A nanobody against small ribosomal subunit protein bS6

A lone tryptophan sits on a strand of small ribosomal subunit protein bS6, offering a broad aromatic face among methionines, branched aliphatic residues and basic side chains. This surface is the target of the nanobody followed here. All structures come from computer models, and every effect on binding is a prediction drawn from them, with nothing measured.

Target sequence: MPISPQGGEKMLKYEVMVILDAALEEAQKESTIEAVKGIIAQDGEVSNVDVWGTRKLAYPIQKKREGYYAVIEFTASPELPKELDRRLKISENVMRHMIVKKDEK

Starting nanobody: ELQLVESGGGLVQAGGSLTVSCAASGFSFGHGFTGWSRQAPGKERELVAAILFFHIKHYADTVKGRFTISRDNAKNTLYLQMNSLKPEDTAMYYCAKFAPEGYIFEIYWGQGTQVTVSG

Numbering runs sequentially along each chain, without an antibody scheme. At the start, the binder's CDR2 loop lies against target W52, M17, I19 and the stretch around A58. CDR3 pairs with the backbone of target I99 and K101 and reaches a nearby helix, while CDR1 touches target M98. Each round mutates the template, meaning the best binder so far.

Round 1. F53→Y in CDR2 with I104→P in CDR3 is predicted to impair binding. In the template, F53 rests among target M17, I19, R96, H97 and M98, and I104 lies against target I99 and K101. The mutant cannot be placed reliably. Proline may distort the paired strand, or the hydroxyl may suit the greasy patch poorly.

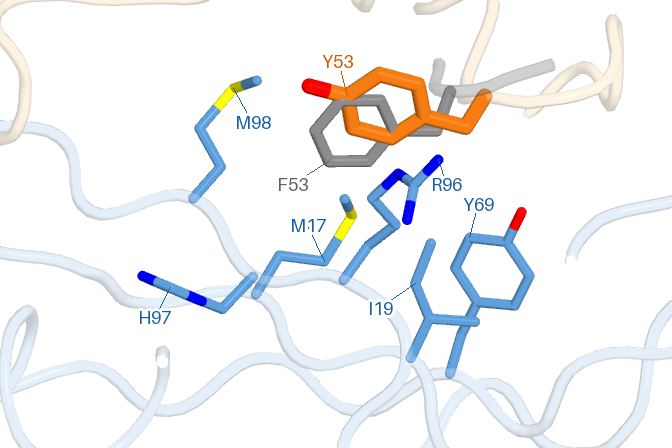
F53→Y near target M17, I19, R96 and M98, with the old side chain gray, the new one orange and target residues blue. Here and below, any dashes link polar atoms that lie close in one sampled model; the text follows the consensus of the predictions, so the two can differ.

Round 2. The CDR3 pair I104→S and F105→I is predicted to impair binding severely. F105 ordinarily covers target M98 and V100 while its backbone hydrogen-bonds to target I99 and K101. No dependable structure emerges, so it is only an inference that smaller side chains leave this strand pairing unsupported.

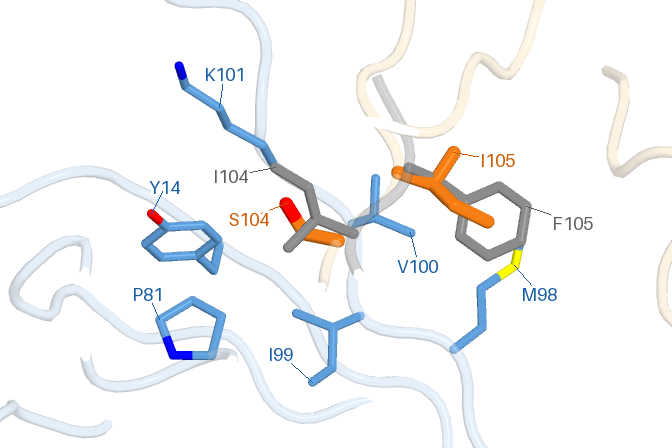
I104→S and F105→I beside target M98, I99, V100 and K101.

Round 3. Y103→F in CDR3 leaves predicted binding about the same, and the template stays. Either ring lies on target P81, K82 and D85 in the helix, suggesting that the hydroxyl is dispensable. Binder I104 also reaches target P81, without evident benefit.

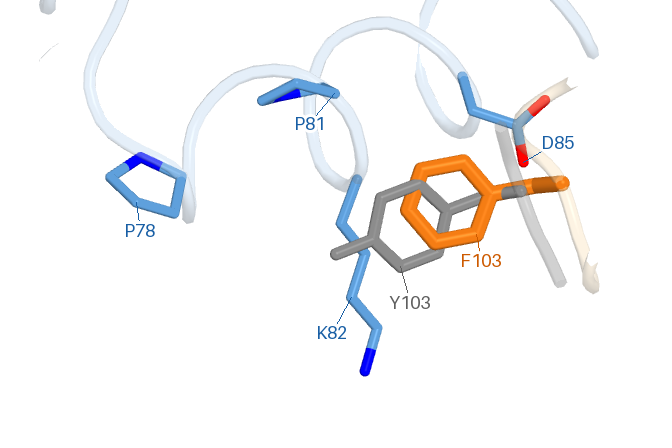
Y103→F beside target P81, K82 and D85.

Round 4. Combining L52→V in CDR2 with F105→L in CDR3 is predicted to impair binding greatly. Both shrink hydrophobic side chains, one facing target W52 and the other target M98 and V100, and the mutant's placement is uncertain. A second large loss involving F105 suggests that its ring matters, though neither round isolates it.

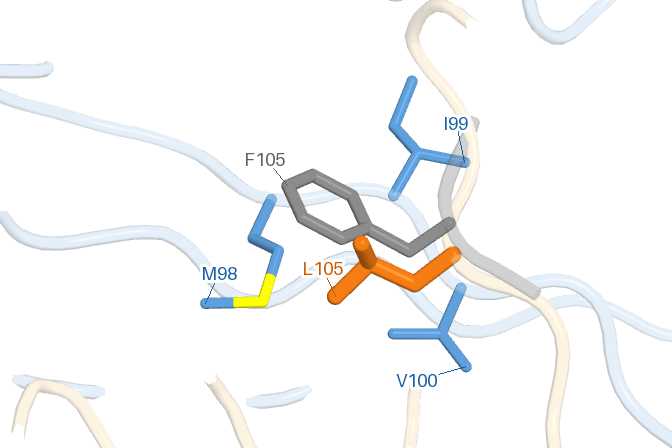
F105→L beside target M98, I99 and V100.

Round 5. With F33→Y in CDR1 and F54→V in CDR2, predicted binding is essentially unchanged, and neither is kept. Y33 still meets target M98. V54 touches target A58 but gives up the backbone hydrogen bond to it, along with packing against target I61 and R96. Gains elsewhere, including a hydrogen bond from binder H58 to target W52, may compensate.

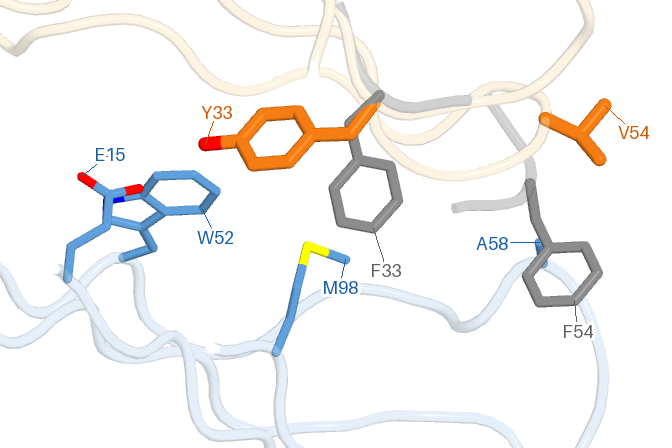
F33→Y and F54→V with target E15, W52, A58 and M98, the old binder overlaid on the new pose.

Round 6. E106→Y in CDR3 is predicted to improve binding, and the mutant becomes the template. Glutamate only grazes target K101, whereas tyrosine lies against it, plausibly using its flat ring to cover the lysine's hydrocarbon stem. Binder framework residue L47 also gains contact with target W52, although F54 loses its backbone bond to target A58.

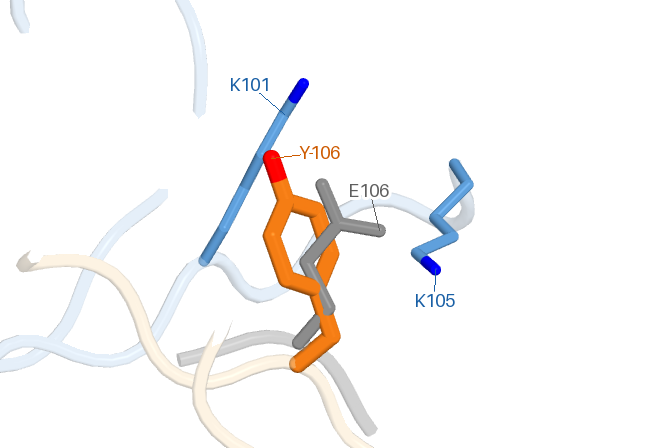
E106→Y near target K101 and K105.

Round 7. Y106→N, at the same position, is predicted to impair binding, so tyrosine stays. Asparagine scarcely reaches target K101, and binder F33 loses contact with target M17. Since a neutral amide cannot stand in, tyrosine's advantage probably involves packing beyond the mere removal of a negative charge.

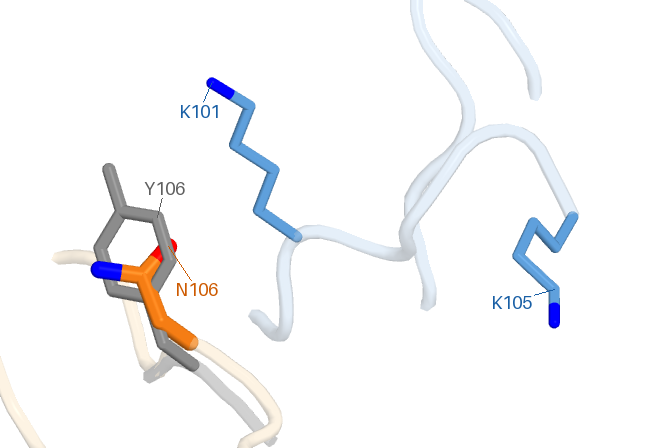
Y106→N near target K101 and K105.

Round 8. Together, F54→G and H58→L in CDR2 are predicted to impair binding. Glycine surrenders packing against target I61 and R96 and finds no stable partner. Leucine extends position 58's reach from target W52 to target M17, R55 and Y69, but binder L52 loses its hold on target W52 and Y69. Even a new salt bridge from binder D61 to target R55 apparently fails to cover the losses.

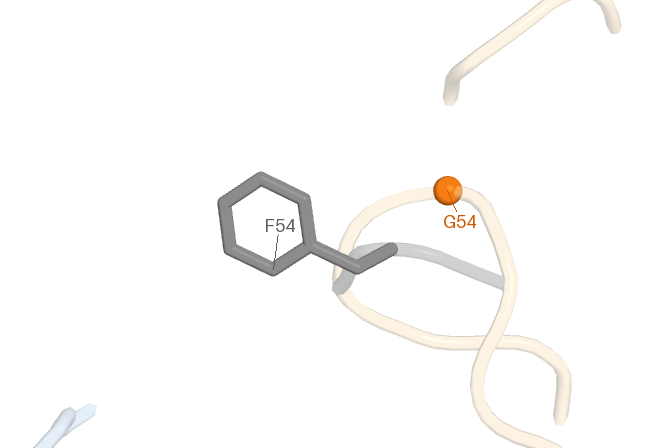
F54→G, with the old binder overlaid on the new pose and no target residue near enough to draw.

Round 9. F53→I in CDR2 makes little difference to predicted binding and is not adopted. Isoleucine keeps contact with target I19 and trades target R96 and M98 for M17, while binder F54 regains its backbone bond to target A58. This patch seems to accept different hydrophobic shapes.

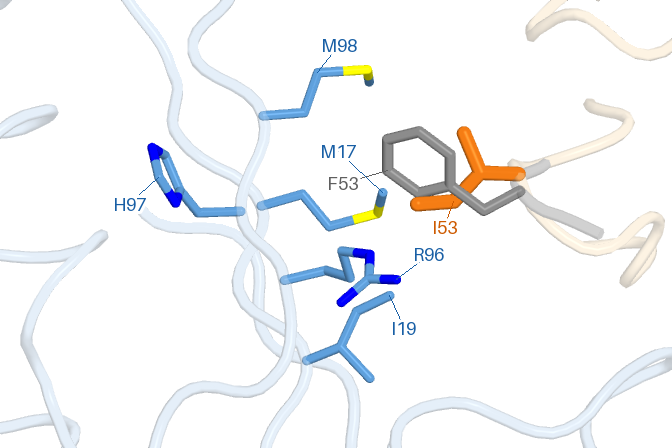
F53→I among target M17, I19, R96 and M98.

Round 10. F98→Y in CDR3 is predicted to improve binding and joins Y106 in the template. Both rings rest on target V100, and no other contact change is evident. The contacts do not explain this gain.

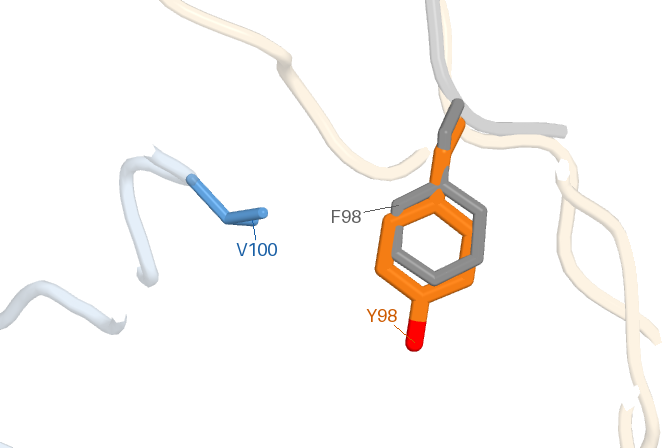
F98→Y beside target V100.

Round 11. After I56→L in CDR2, predicted binding holds level, and the template keeps isoleucine. Leucine still meets target R55 and Y69 but misses target L57, and binder L52 slips off target Y69. Modest repacking here appears tolerable.

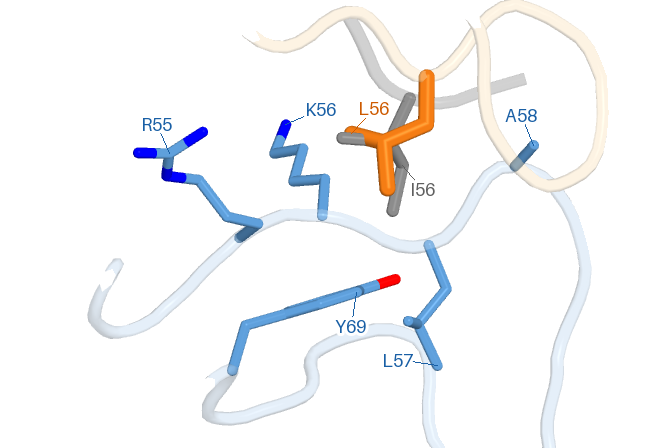
I56→L near target R55, L57 and Y69.

Round 12. I56→T with H58→G, both in CDR2, is predicted to impair binding sharply. Where isoleucine sits against target R55, L57 and Y69, threonine only brushes the surface. Glycine loses histidine's hydrogen bond to target R55 and most of its contact with target W52. Trimming both side chains may leave this end of the loop unanchored.

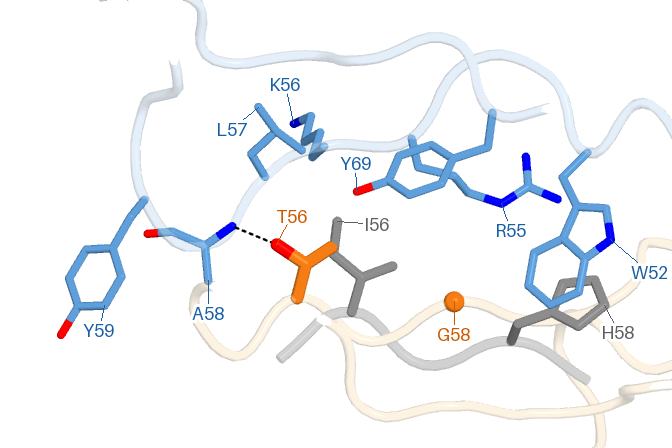
I56→T and H58→G near target W52, R55, L57 and Y69.

Round 13. F53→W in CDR2 is predicted to be roughly neutral for binding, so phenylalanine remains. In the current template it mainly touches target M98, while tryptophan leans on target R96. Neighbouring binder F54 shifts from target R96 to A58, in what looks like an even exchange.

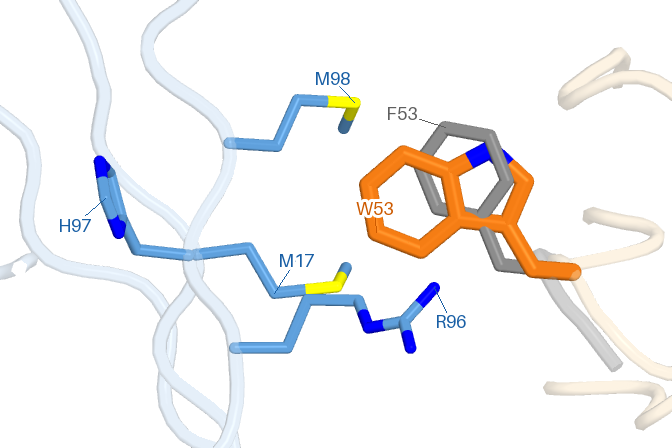
F53→W among target M17, R96, H97 and M98.

Round 14. H58→V in CDR2 is predicted to impair binding. Valine preserves contact with target W52, but its side chain cannot hydrogen-bond to target R55. A new contact between binder I56 and target K56 does not make up the difference, suggesting that histidine is useful for combining a flat ring with a polar atom.

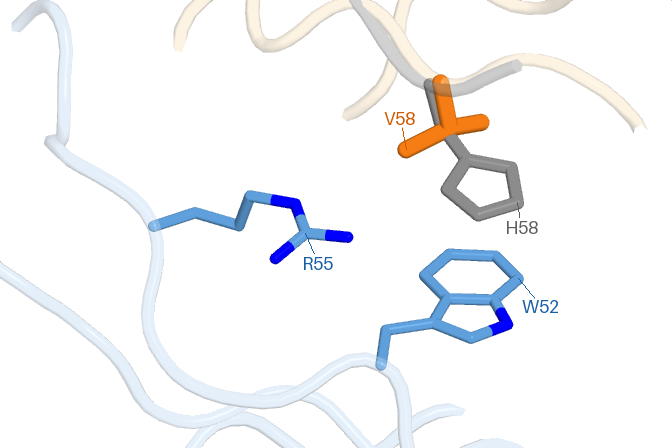
H58→V beside target W52 and R55.

Round 15. Y98→R in CDR3 is predicted to impair binding. Arginine still touches target V100 and adds a salt bridge to target E15, so the contacts alone do not account for the loss. Stripping water from the charged groups may cost more than their pairing returns.

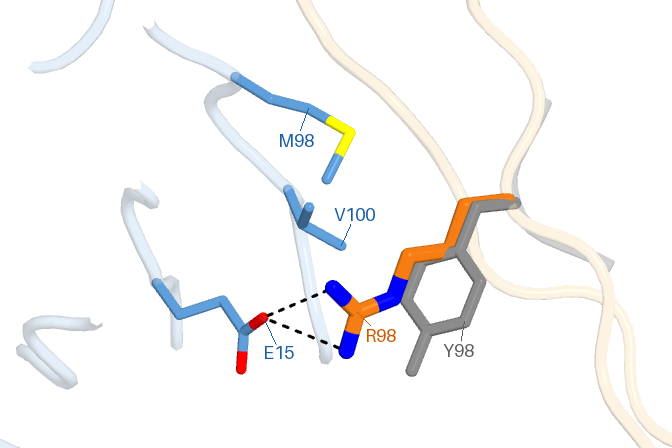
Y98→R near target E15, M98 and V100.

Round 16. Pairing L52→I in CDR2 with Y103→K in CDR3 is predicted to impair binding. I52 keeps target W52 but exchanges target Y69 for M17, and binder F53 and F54 both lose packing. K103 retains target D85, leaves target P81 and K82, and approaches the positive charge of target K89. Repulsion, lost packing or both could be responsible.

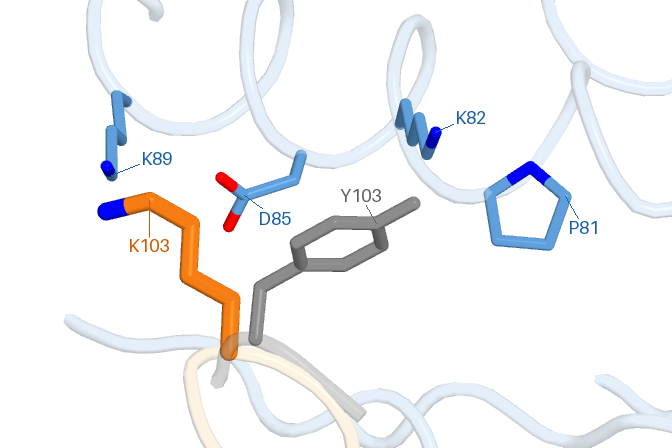
Y103→K near target P81, K82, D85 and K89.

Round 17. F54→G with I56→T, both in CDR2, is predicted to improve binding, and both are kept. Position 54 trades packing against target Y59, I61 and R96 for backbone hydrogen bonds with target A58 and Y59. T56 loses target L57, holds target R55 and Y69, and hydrogen-bonds to the backbone of target K56. Binder H55 also settles against target Y59. Glycine's flexibility may let the backbones draw together. These mutations appear separately in rounds 8 and 12, each time with H58 replaced, which hints that losing the histidine drives those setbacks.

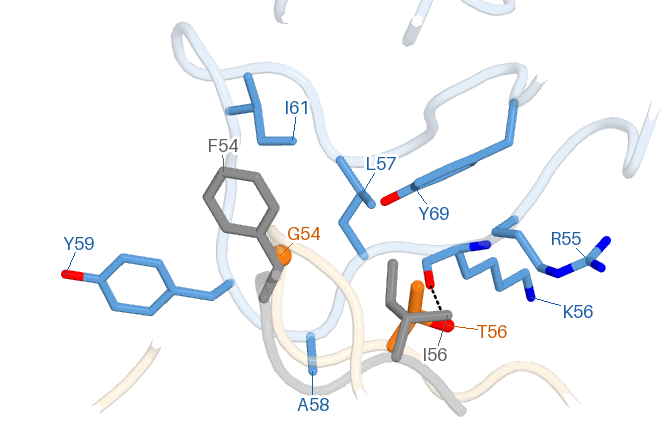
F54→G and I56→T near target R55, K56, A58, Y59 and Y69.

The best design comes from round 17 and carries F54→G, I56→T, F98→Y and E106→Y. It is predicted to bind far better than the starting nanobody, with moderate confidence in the modelled interface.

Final sequence: ELQLVESGGGLVQAGGSLTVSCAASGFSFGHGFTGWSRQAPGKERELVAAILFGHTKHYADTVKGRFTISRDNAKNTLYLQMNSLKPEDTAMYYCAKYAPEGYIFYIYWGQGTQVTVSG

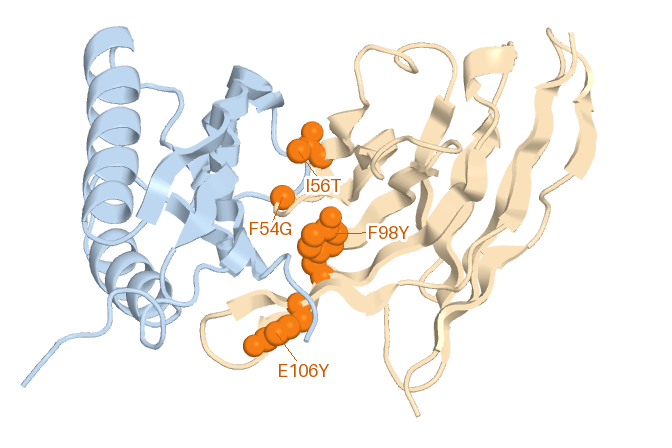
The final complex, with the target pale blue, the binder pale orange and side chains that differ from the start as orange spheres.

Against this target, the predictions favor backbone pairing surrounded by hydrophobic and aromatic side chains. In CDR3, that means keeping I104 and F105 along the target strand from M98 to K101, with tyrosine at 98 against target V100 and at 106 against target K101. Binder position 103 can meet the helix with either tyrosine or phenylalanine.

In CDR2, they favor L52 and H58 against target W52, with the histidine also bonding to target R55. Binder position 53 accepts several hydrophobic residues. Glycine at 54 and threonine at 56 are favored as a pair, with H58 in place, and both bond to the target backbone.

The predictions argue against replacing binder H58, or putting glutamate or asparagine at 106 or arginine at 98. Less directly, since the evidence comes from paired mutations, they discourage proline or serine at 104, aliphatic replacements for F105, and lysine at 103 near target K89.